The target is a DUF2188 domain-containing protein from an unclassified Rhodanobacter, or possibly one domain of it.

Target sequence: MSVVFTIKEESNGLWGVYRDCELLIKQLTAAAAIKDGRELARLIHGQSGEAVTVALETPYSSILLARYAKPAPMLKLVAA

Starting antibody Fv (heavy chain H:, light chain L:, each numbered sequentially): VH: QVQLVESGGGLVKPGGSLRLSCVSSGFIINKYDMSWVRQAPGGGLEWVANIQANTGKKYYVDSVKGRFTSSRDNTKNSLFLQLNSLRAEDTGIYYCTRIILSIDNWGQGTLVTVSS VL: DVVLTQSPLSLPVILGQPASISCRSSQSLVDDDGDTKLNWFQQRPGQSPRRLIYKASKRSSGVPERFSGSGSGTDFTLEISRVEAEDVGIYYCMQNLQYPYTFGQGTKVEIK

Backbone model:
């Protein structure tokens, strides 16, 4: 998988959206963070076809919220 | 700390060219859609160009198509805007911006003045 | 192109009083997922713009709670519940539903 978004609670009871290890959006409600994280994932997948996952991280678990699969490879018609 | 720093503005005569640069820090430039926005002397804002993350697909406002070209150099973490065939109405402050859902960060801007 | 029309263009305000800025779009700004692609930016004197609101009503981090956005479809409002001296500047709405992205004309907020 090439891109991972993580929805994670910050220390003040508000939530952030991470791309890999980078915090992108902070001070959100959990619902808003999930919605924004899923929108970013759809955007990246729609632009390039990259595989993208969205996970909710809690102190106790990691919950898969969405997975946008990479299209199957196609090799057709052309050889150099 | 996300920072965007534009440069390359200046005074140029109509028909001239300039190359604007934007050096970014605190993020990897090819992971995000980036844009250029300009501000006219009267204060109005106009979106000029986008360059998409990873794909490099480019979009321009009609008034600059064929004259302006956006590009990036991922090894320098930099965004560029080549301004050709400049006109008086292109005068303004040019901002480099990052897009997360919408424009989330702006540079300080660089002034382009097109005057006889 | 989507045209955004702001009202008023000049807004004298009194410290501690509410203020309201309107933005009207020539077409609906709701996308296929039901999100409204309307944003508000503040530009203080001598500074670059900064985002206040995205998706019509979501406050960006670090933006004071006195700023709120509302509306849907074509009619949008930015409200400042109690104006402070630091709120002087120009406010712009912007749509990012479709290319070209477009801005309103701006509303200059100044203290009476």
């Amino acid at each position: 998988m090439s891109v991972v978004f993580t929805i994670k609670e910050e220390s003040n009871g508000l939530w952030g959206v991470y791309r890999d290890c980078e915090l992108l959006i902070k001070q959100l409600t959990a619902a808003a963070a999930i919605k924004d994280g899923r929108e970013l994932a759809r955007l990246i997948h729609g632009q390039s076809g990259e595989a993208v996952t969205v996970a909710l991280e809690t102190p106790y678990s990691s919950i898969l919220l969405a997975r946008y699969a990479k299209p199957a490879p196609m090799l057709k018609l052309v050889a150099a | 700390q996300v920072q965007l720093v534009e440069s390359g503005g200046g005074l140029v005569k109509p028909g001239g060219s300039l190359r604007l640069s934007c050096v970014s820090s605190g993020f990897i430039i090819n992971k995000y859609d980036m844009s250029w926005v300009r501000q006219a002397p009267g204060g109005g804002l106009e979106w000029v160009a986008n360059i998409q993350a990873n794909t490099g697909k480019k979009y321009y406002v009609d008034s600059v198509k064929g004259r302006f070209t956006s590009s990036r150099d991922n090894t320098k973490n930099s965004l560029f805007l080549q301004l050709n065939s400049l006109r008086a109405e292109d005068t303004g402050i040019y901002y480099c911006t990052r897009i997360i859902l919408s424009i989330d960060n702006w540079g300080q801007g660089t002034l382009v003045t097109v005057s006889s | 192109d989507v045209v955004l029309t702001q009202s008023p263009l000049s807004l004298p305000v009194i410290l501690g009083q509410p203020a309201s800025i309107s933005c009207r779009s020539s077409q609906s700004l709701v996308d296929d997922d039901g999100d409204t692609k309307l944003n508000w930016f503040q530009q203080r004197p001598g500074q670059s713009p900064r985002r206040l609101i995205y998706k019509a009503s979501k406050r960006s981090s670090g933006v004071p709670e006195r700023f709120s956005g509302s509306g849907s479809g074509t009619d949008f409002t930015l409200e400042i519940s109690r104006v402070e001296a630091e709120d002087v500047g120009i406010y712009y709405c912007m749509q990012n539903l479709q290319y070209p992205y477009t801005f309103g004309q701006g509303t200059k907020v100044e203290i009476k």

All structures and binding changes here are computed predictions, not measurements.

## Round 1: H:Leu101

We replace H:leucine 101 to methionine in CDR-H3, where leucine packs against target Ile25, Asp36, Glu39 and Leu40.

Predicted binding versus the starting design: about equivalent, so leucine stays. Methionine reaches the same four residues, probably filling much the same space, while H:Arg98 loses its salt bridge to target Glu22.

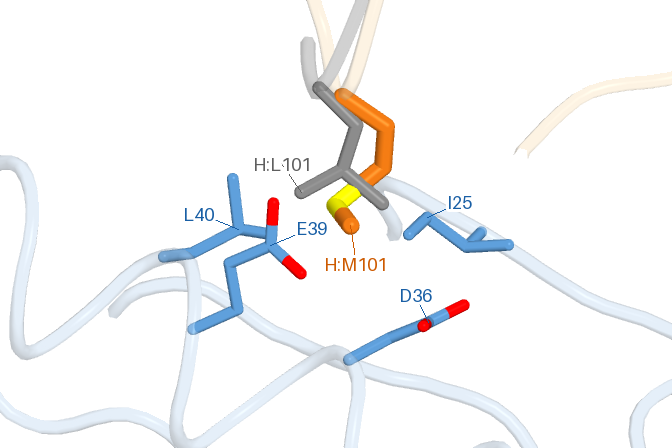
H:leucine 101 to methionine beside target Ile25, Asp36, Glu39 and Leu40, with the old side chain gray, the new orange and the target blue. Each close-up shows one of several predicted models, with close polar atoms joined by dashes; the text counts only contacts that most of the models share.

## Round 2: H:Tyr32 and H:Gln52

The replacements are H:tyrosine 32 to aspartate and H:glutamine 52 to glycine. The CDR-H1 tyrosine lies against target Arg19, Glu22 and Leu24 and hydrogen bonds to Glu22. The CDR-H2 glutamine rests on target Gln47.

Next to the starting design, this variant is predicted to bind far worse and is dropped. No reliable pose emerges. Both replacements remove packing surface, and aspartate may repel target Glu22.

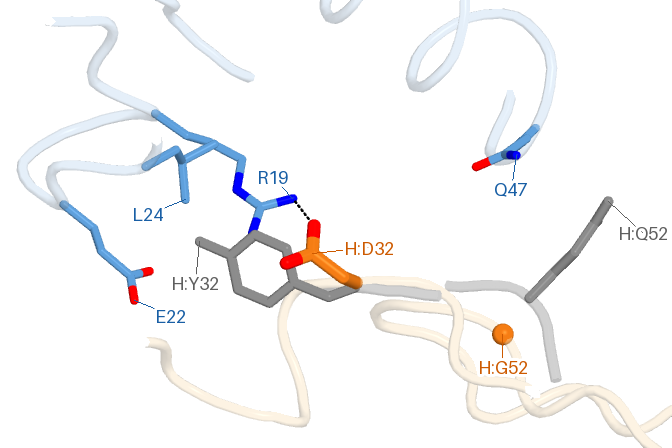
H:tyrosine 32 to aspartate and H:glutamine 52 to glycine, with target Arg19, Glu22, Leu24 and Gln47.

## Round 3: H:Gln52 and H:Leu101

Now we pair H:glutamine 52 to glutamate with H:leucine 101 to isoleucine. The glutamine touches target Gln47, and the leucine touches target Ile25, Asp36, Glu39 and Leu40.

The mutant is expected to bind more tightly than the starting design, and both replacements carry forward. Glutamate stays against Gln47, and isoleucine keeps every partner but Ile25. H:Thr55 gains contact with Gln47, while H:Asn54 loses a hydrogen bond to target Glu50. These shifts do not clearly explain the gain, and neither replacement can claim it alone.

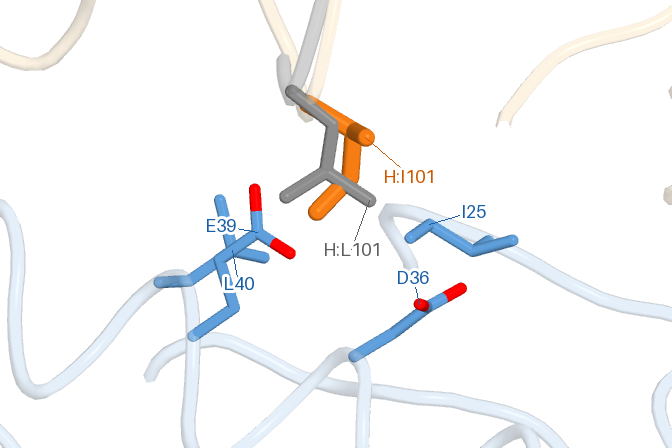
H:leucine 101 to isoleucine, with target Ile25, Asp36, Glu39 and Leu40.

## Round 4: H:Tyr32

The only replacement is H:tyrosine 32 to arginine, at the ring that covers target Arg19, Glu22 and Leu24.

Following this change, predicted binding is greatly reduced, so tyrosine stays. The complex cannot be modelled with confidence. Arginine could in principle pair with Glu22, but it lacks the aromatic ring and may repel Arg19.

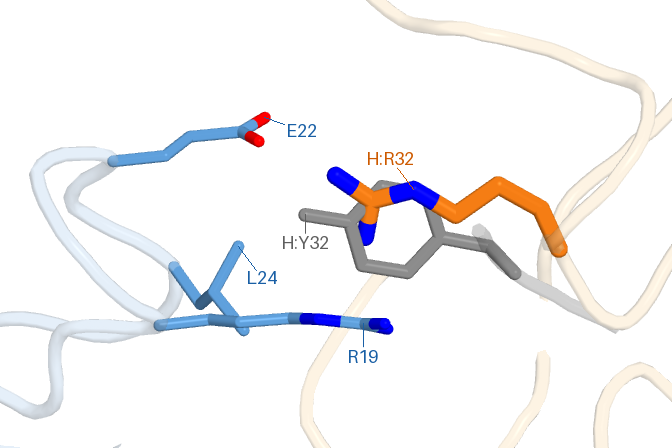
H:tyrosine 32 to arginine, overlaid on the earlier pose with target Arg19, Glu22 and Leu24.

## Round 5: H:Asp33 and L:Asp33

We combine H:aspartate 33 to glycine with L:aspartate 33 to proline. H:Asp33 in CDR-H1 hydrogen bonds to target Gln47, and L:Asp33 in CDR-L1 forms a salt bridge with target Arg42.

Predicted binding versus the best design so far: much weaker, and both aspartates remain. The pose is uncertain. Neither new side chain can make these polar contacts, and proline may also distort its loop.

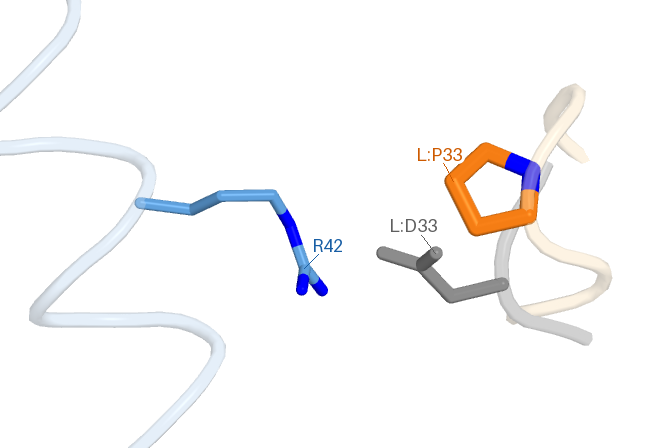
L:aspartate 33 to proline, with target Arg42.

## Round 6: L:Ser61

Next is L:serine 61 to glycine in CDR-L2, where serine sits against target Lys26 and Gln27.

Next to the best design so far, this variant binds better in the prediction, and glycine carries forward. It only grazes those two residues, so added contact is not the explanation. Its flexibility may help neighboring L:Gly62 present its backbone to Gln27.

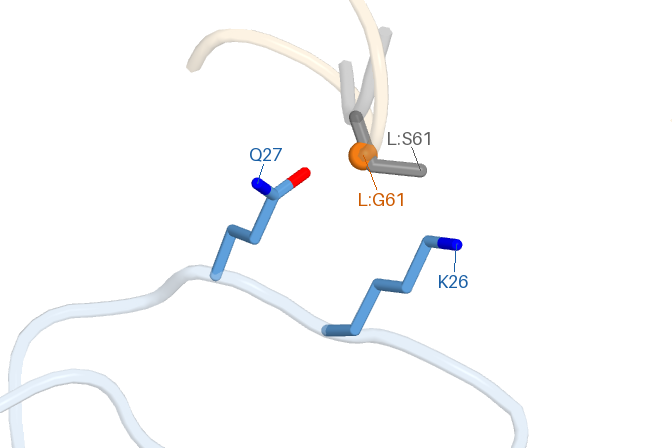
L:serine 61 to glycine, with target Lys26 and Gln27.

## Round 7: H:Thr55 and L:Tyr54

Here H:threonine 55 to asparagine accompanies L:tyrosine 54 to lysine. The CDR-H2 threonine contacts target Gln47, and the framework tyrosine both lies against and hydrogen bonds to target Asp36.

The mutant is expected to bind far less tightly than the best design so far and is set aside. It has no dependable pose. Lysine complements Asp36 in charge but may be a poor substitute for a rigid ring, though the asparagine could share the blame.

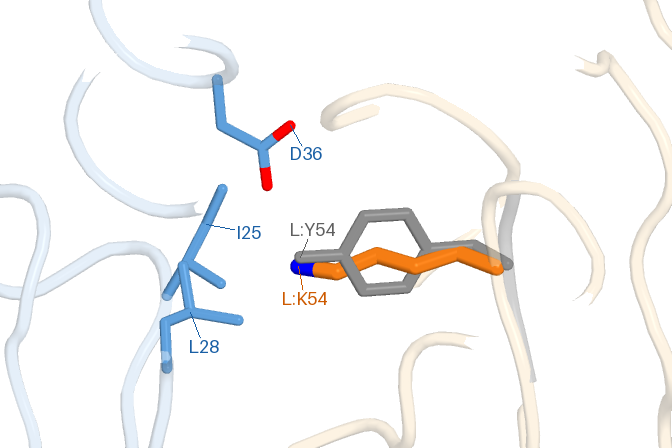
L:tyrosine 54 to lysine, overlaid on the earlier pose with target Ile25, Leu28 and Asp36.

## Round 8: H:Thr55 and L:Lys58

The replacements are H:threonine 55 to histidine and L:lysine 58 to arginine. Threonine rests on target Gln47, while the CDR-L2 lysine now only brushes target Ala32.

Following these changes, predicted binding is enhanced, and both are kept. Arginine packs against Ala32 and forms a salt bridge with target Asp36. Histidine makes little contact with target Gln47 and Ser48, and H:Lys31 loses its salt bridge to target Asp20. Arginine's reach and broad charged tip offer a plausible reason, but it is not tested alone.

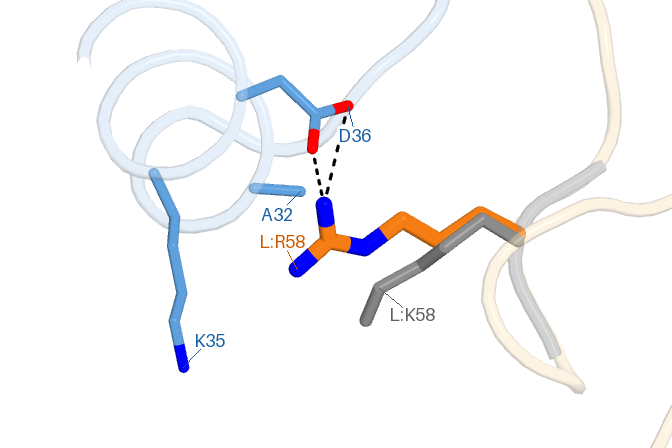
L:lysine 58 to arginine, with target Ala32, Lys35 and Asp36.

## Round 9: H:Tyr32 and H:Glu52

We try H:tyrosine 32 to tryptophan with H:glutamate 52 to histidine. Tyrosine covers target Arg19 and Leu24 and hydrogen bonds to target Glu22. Glutamate sits against target Gln47.

Predicted binding versus the best design so far: weaker, so neither is kept. Tryptophan preserves the packing but loses the bond to Glu22. Histidine adds a hydrogen bond to Gln47, and H:Ile100 gains contact with target Leu40. The missing tyrosine hydroxyl may outweigh these gains.

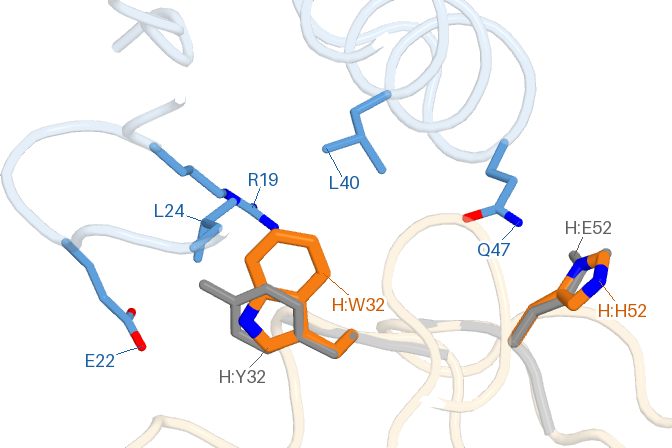
H:tyrosine 32 to tryptophan and H:glutamate 52 to histidine, with target Arg19, Glu22, Leu24, Leu40 and Gln47.

## Round 10: H:Lys31 and L:Tyr54

This round joins H:lysine 31 to glycine and L:tyrosine 54 to arginine. The CDR-H1 lysine meets target Arg19 through packing and a backbone hydrogen bond. The tyrosine packs and hydrogen bonds at target Asp36.

Next to the best design so far, the variant is predicted to bind far worse and is discarded. Glycine keeps only the backbone bond, and arginine trades tyrosine's contacts for a salt bridge to Asp36. Losses elsewhere include H:Tyr32's bond to target Glu22 and H:Ile101's packing on Asp36. The new charge pair apparently cannot offset a looser fit.

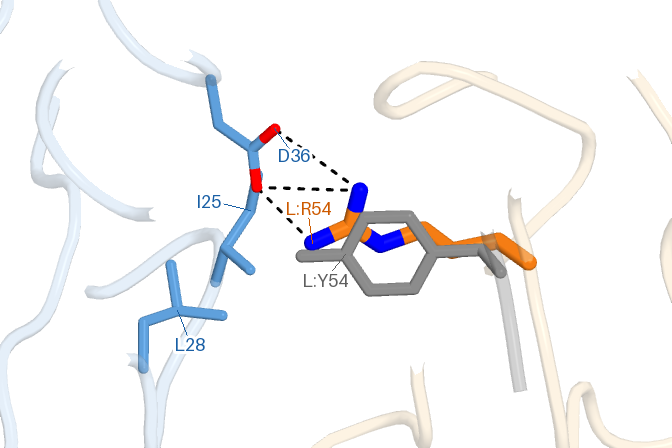
L:tyrosine 54 to arginine, with target Ile25, Leu28 and Asp36.

## Round 11: H:Tyr32 and L:Tyr54

We combine H:tyrosine 32 to tryptophan with L:tyrosine 54 to arginine. The old rings pack on target Arg19 and Leu24, and on target Asp36, respectively, and each donates a hydrogen bond to an acid.

The mutant is expected to bind much less tightly than the best design so far, and both tyrosines stay. Tryptophan again packs without bonding to target Glu22, and arginine pairs with Asp36. H:Lys31 regains its salt bridge to target Asp20, so salt bridges seem a poor exchange for the tyrosines' fit.

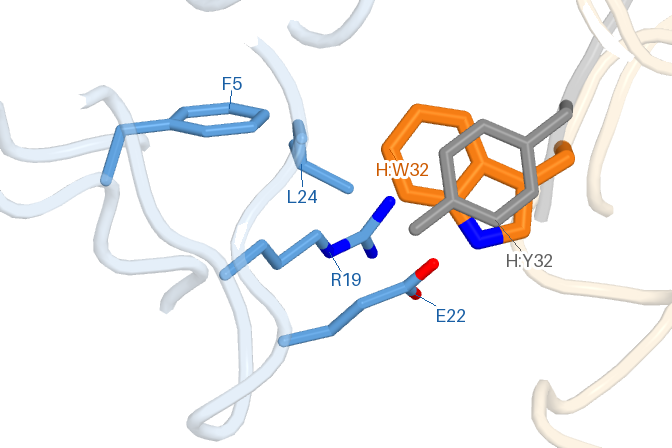
H:tyrosine 32 to tryptophan, with target Phe5, Arg19, Glu22 and Leu24.

## Round 12: H:Lys31 and H:Tyr32

Here H:lysine 31 to glycine accompanies H:tyrosine 32 to tryptophan. Both old residues touch target Arg19, and tyrosine also engages target Leu24 and Glu22.

Following these changes, predicted binding is sharply reduced, and the variant is dropped. The backbone bond and ring packing survive, but lysine's packing and the bond to Glu22 disappear. Together, these losses probably loosen CDR-H1's hold.

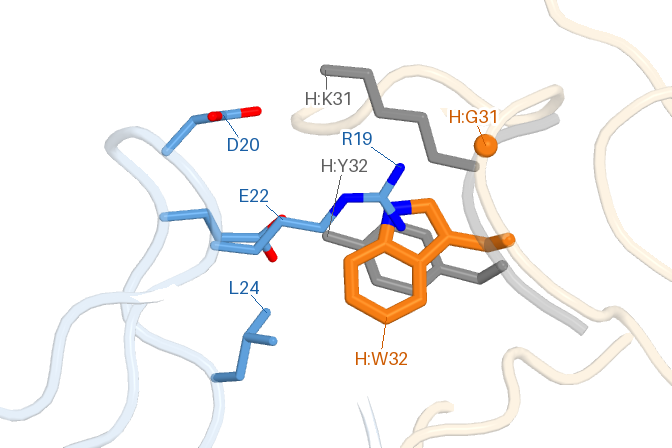
H:lysine 31 to glycine and H:tyrosine 32 to tryptophan, with target Arg19, Asp20, Glu22 and Leu24.

## Round 13: H:Tyr32 and L:Tyr54

The replacements are H:tyrosine 32 to aspartate, facing target Arg19, Glu22 and Leu24, and L:tyrosine 54 to arginine, facing target Asp36.

Predicted binding versus the best design so far: far weaker, so neither carries forward. Aspartate pairs with Arg19 but sits near the like-charged Glu22, while arginine pairs with Asp36 and target Glu39. The pose shifts, pulling H:Ile100 off Leu24 and H:Glu52 off target Gln47. The rings may help hold the binder in position.

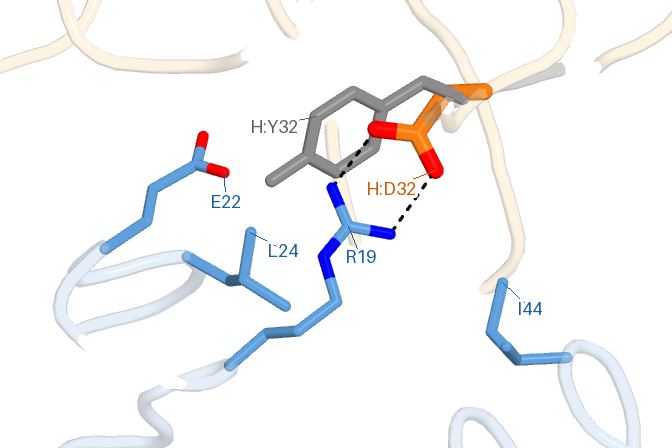
H:tyrosine 32 to aspartate, with target Arg19, Glu22, Leu24 and Ile44.

## Round 14: H:Tyr32 and L:Lys37

We pair H:tyrosine 32 to glycine with L:lysine 37 to arginine. Tyrosine engages target Arg19, Glu22 and Leu24, and the CDR-L1 lysine forms a salt bridge with target Glu39.

Next to the best design so far, this variant is predicted to bind far worse and is not kept. No trustworthy pose results. Arginine preserves the charge, so the missing ring is the likelier cause, though the effects are not separated.

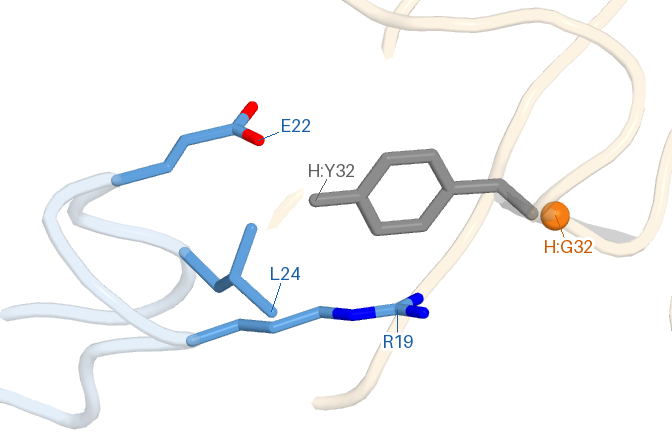
H:tyrosine 32 to glycine, overlaid on the earlier pose with target Arg19, Glu22 and Leu24.

## Round 15: H:Phe27 and H:Arg98

The replacements are H:phenylalanine 27 to tryptophan and H:arginine 98 to serine. The CDR-H1 phenylalanine just grazes target Glu22, while the CDR-H3 arginine forms a salt bridge with it.

The mutant is expected to bind far less tightly than the best design so far and is discarded. Its placement is uncertain. Serine cannot balance Glu22's charge, and tryptophan may crowd the loop. Since round 1 tolerates losing this salt bridge, more than that contact is probably involved.

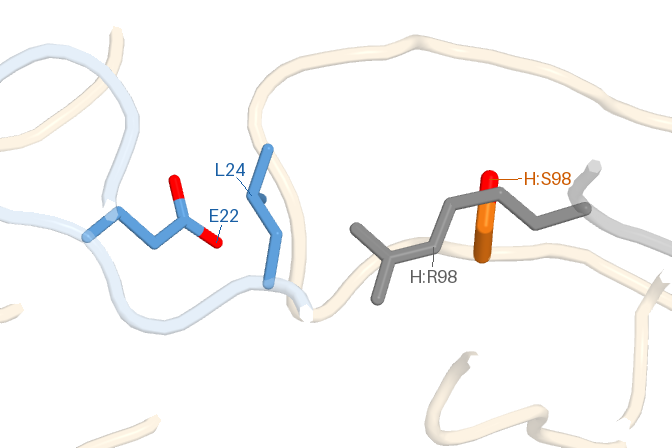
H:arginine 98 to serine, with target Glu22 and Leu24.

## What the target wants

The best design overall comes from round 8 and carries H:Glu52, H:His55, H:Ile101, L:Arg58 and L:Gly61. It is predicted to bind far better than the start, with moderate confidence in its interface.

Final sequences: VH: QVQLVESGGGLVKPGGSLRLSCVSSGFIINKYDMSWVRQAPGGGLEWVANIEANHGKKYYVDSVKGRFTSSRDNTKNSLFLQLNSLRAEDTGIYYCTRIIISIDNWGQGTLVTVSS VL: DVVLTQSPLSLPVILGQPASISCRSSQSLVDDDGDTKLNWFQQRPGQSPRRLIYKASRRSGGVPERFSGSGSGTDFTLEISRVEAEDVGIYYCMQNLQYPYTFGQGTKVEIK

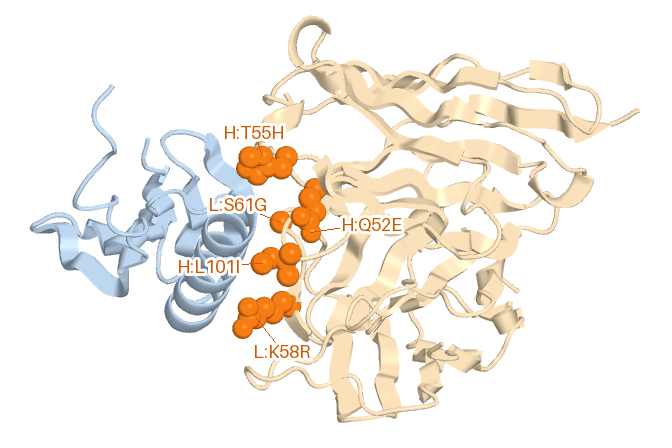
The final complex, with the target pale blue, the binder pale orange and the side chains changed from the start as orange spheres.

On the target's strands, the predictions favor H:Tyr32, with its ring on Arg19 and Leu24 and its hydroxyl at Glu22. Beside it, H:Lys31 packs on target Arg19, H:Arg98 pairs with Glu22, and hydrophobic H:Ile100 covers Leu24 and Ile25. Near target Gln27, glycine is preferred to serine at L:61.

Along the target's helix, they favor a medium-sized hydrophobic residue at H:101 against Leu40, and L:Tyr54 on Asp36. Positive L:Lys37, L:Lys55 and L:Arg58 meet target Asp36 and Glu39, while acidic L:Asp33 and L:Asp35 meet target Arg42 and Lys35. H:Asp33 and H:Glu52 engage target Gln47.

The predictions argue against replacing either tyrosine, even to gain a salt bridge, and against stripping contacting side chains from H:31, H:33, H:98 or L:33. Of these warnings, only the one for H:Tyr32 is backed by a replacement made alone.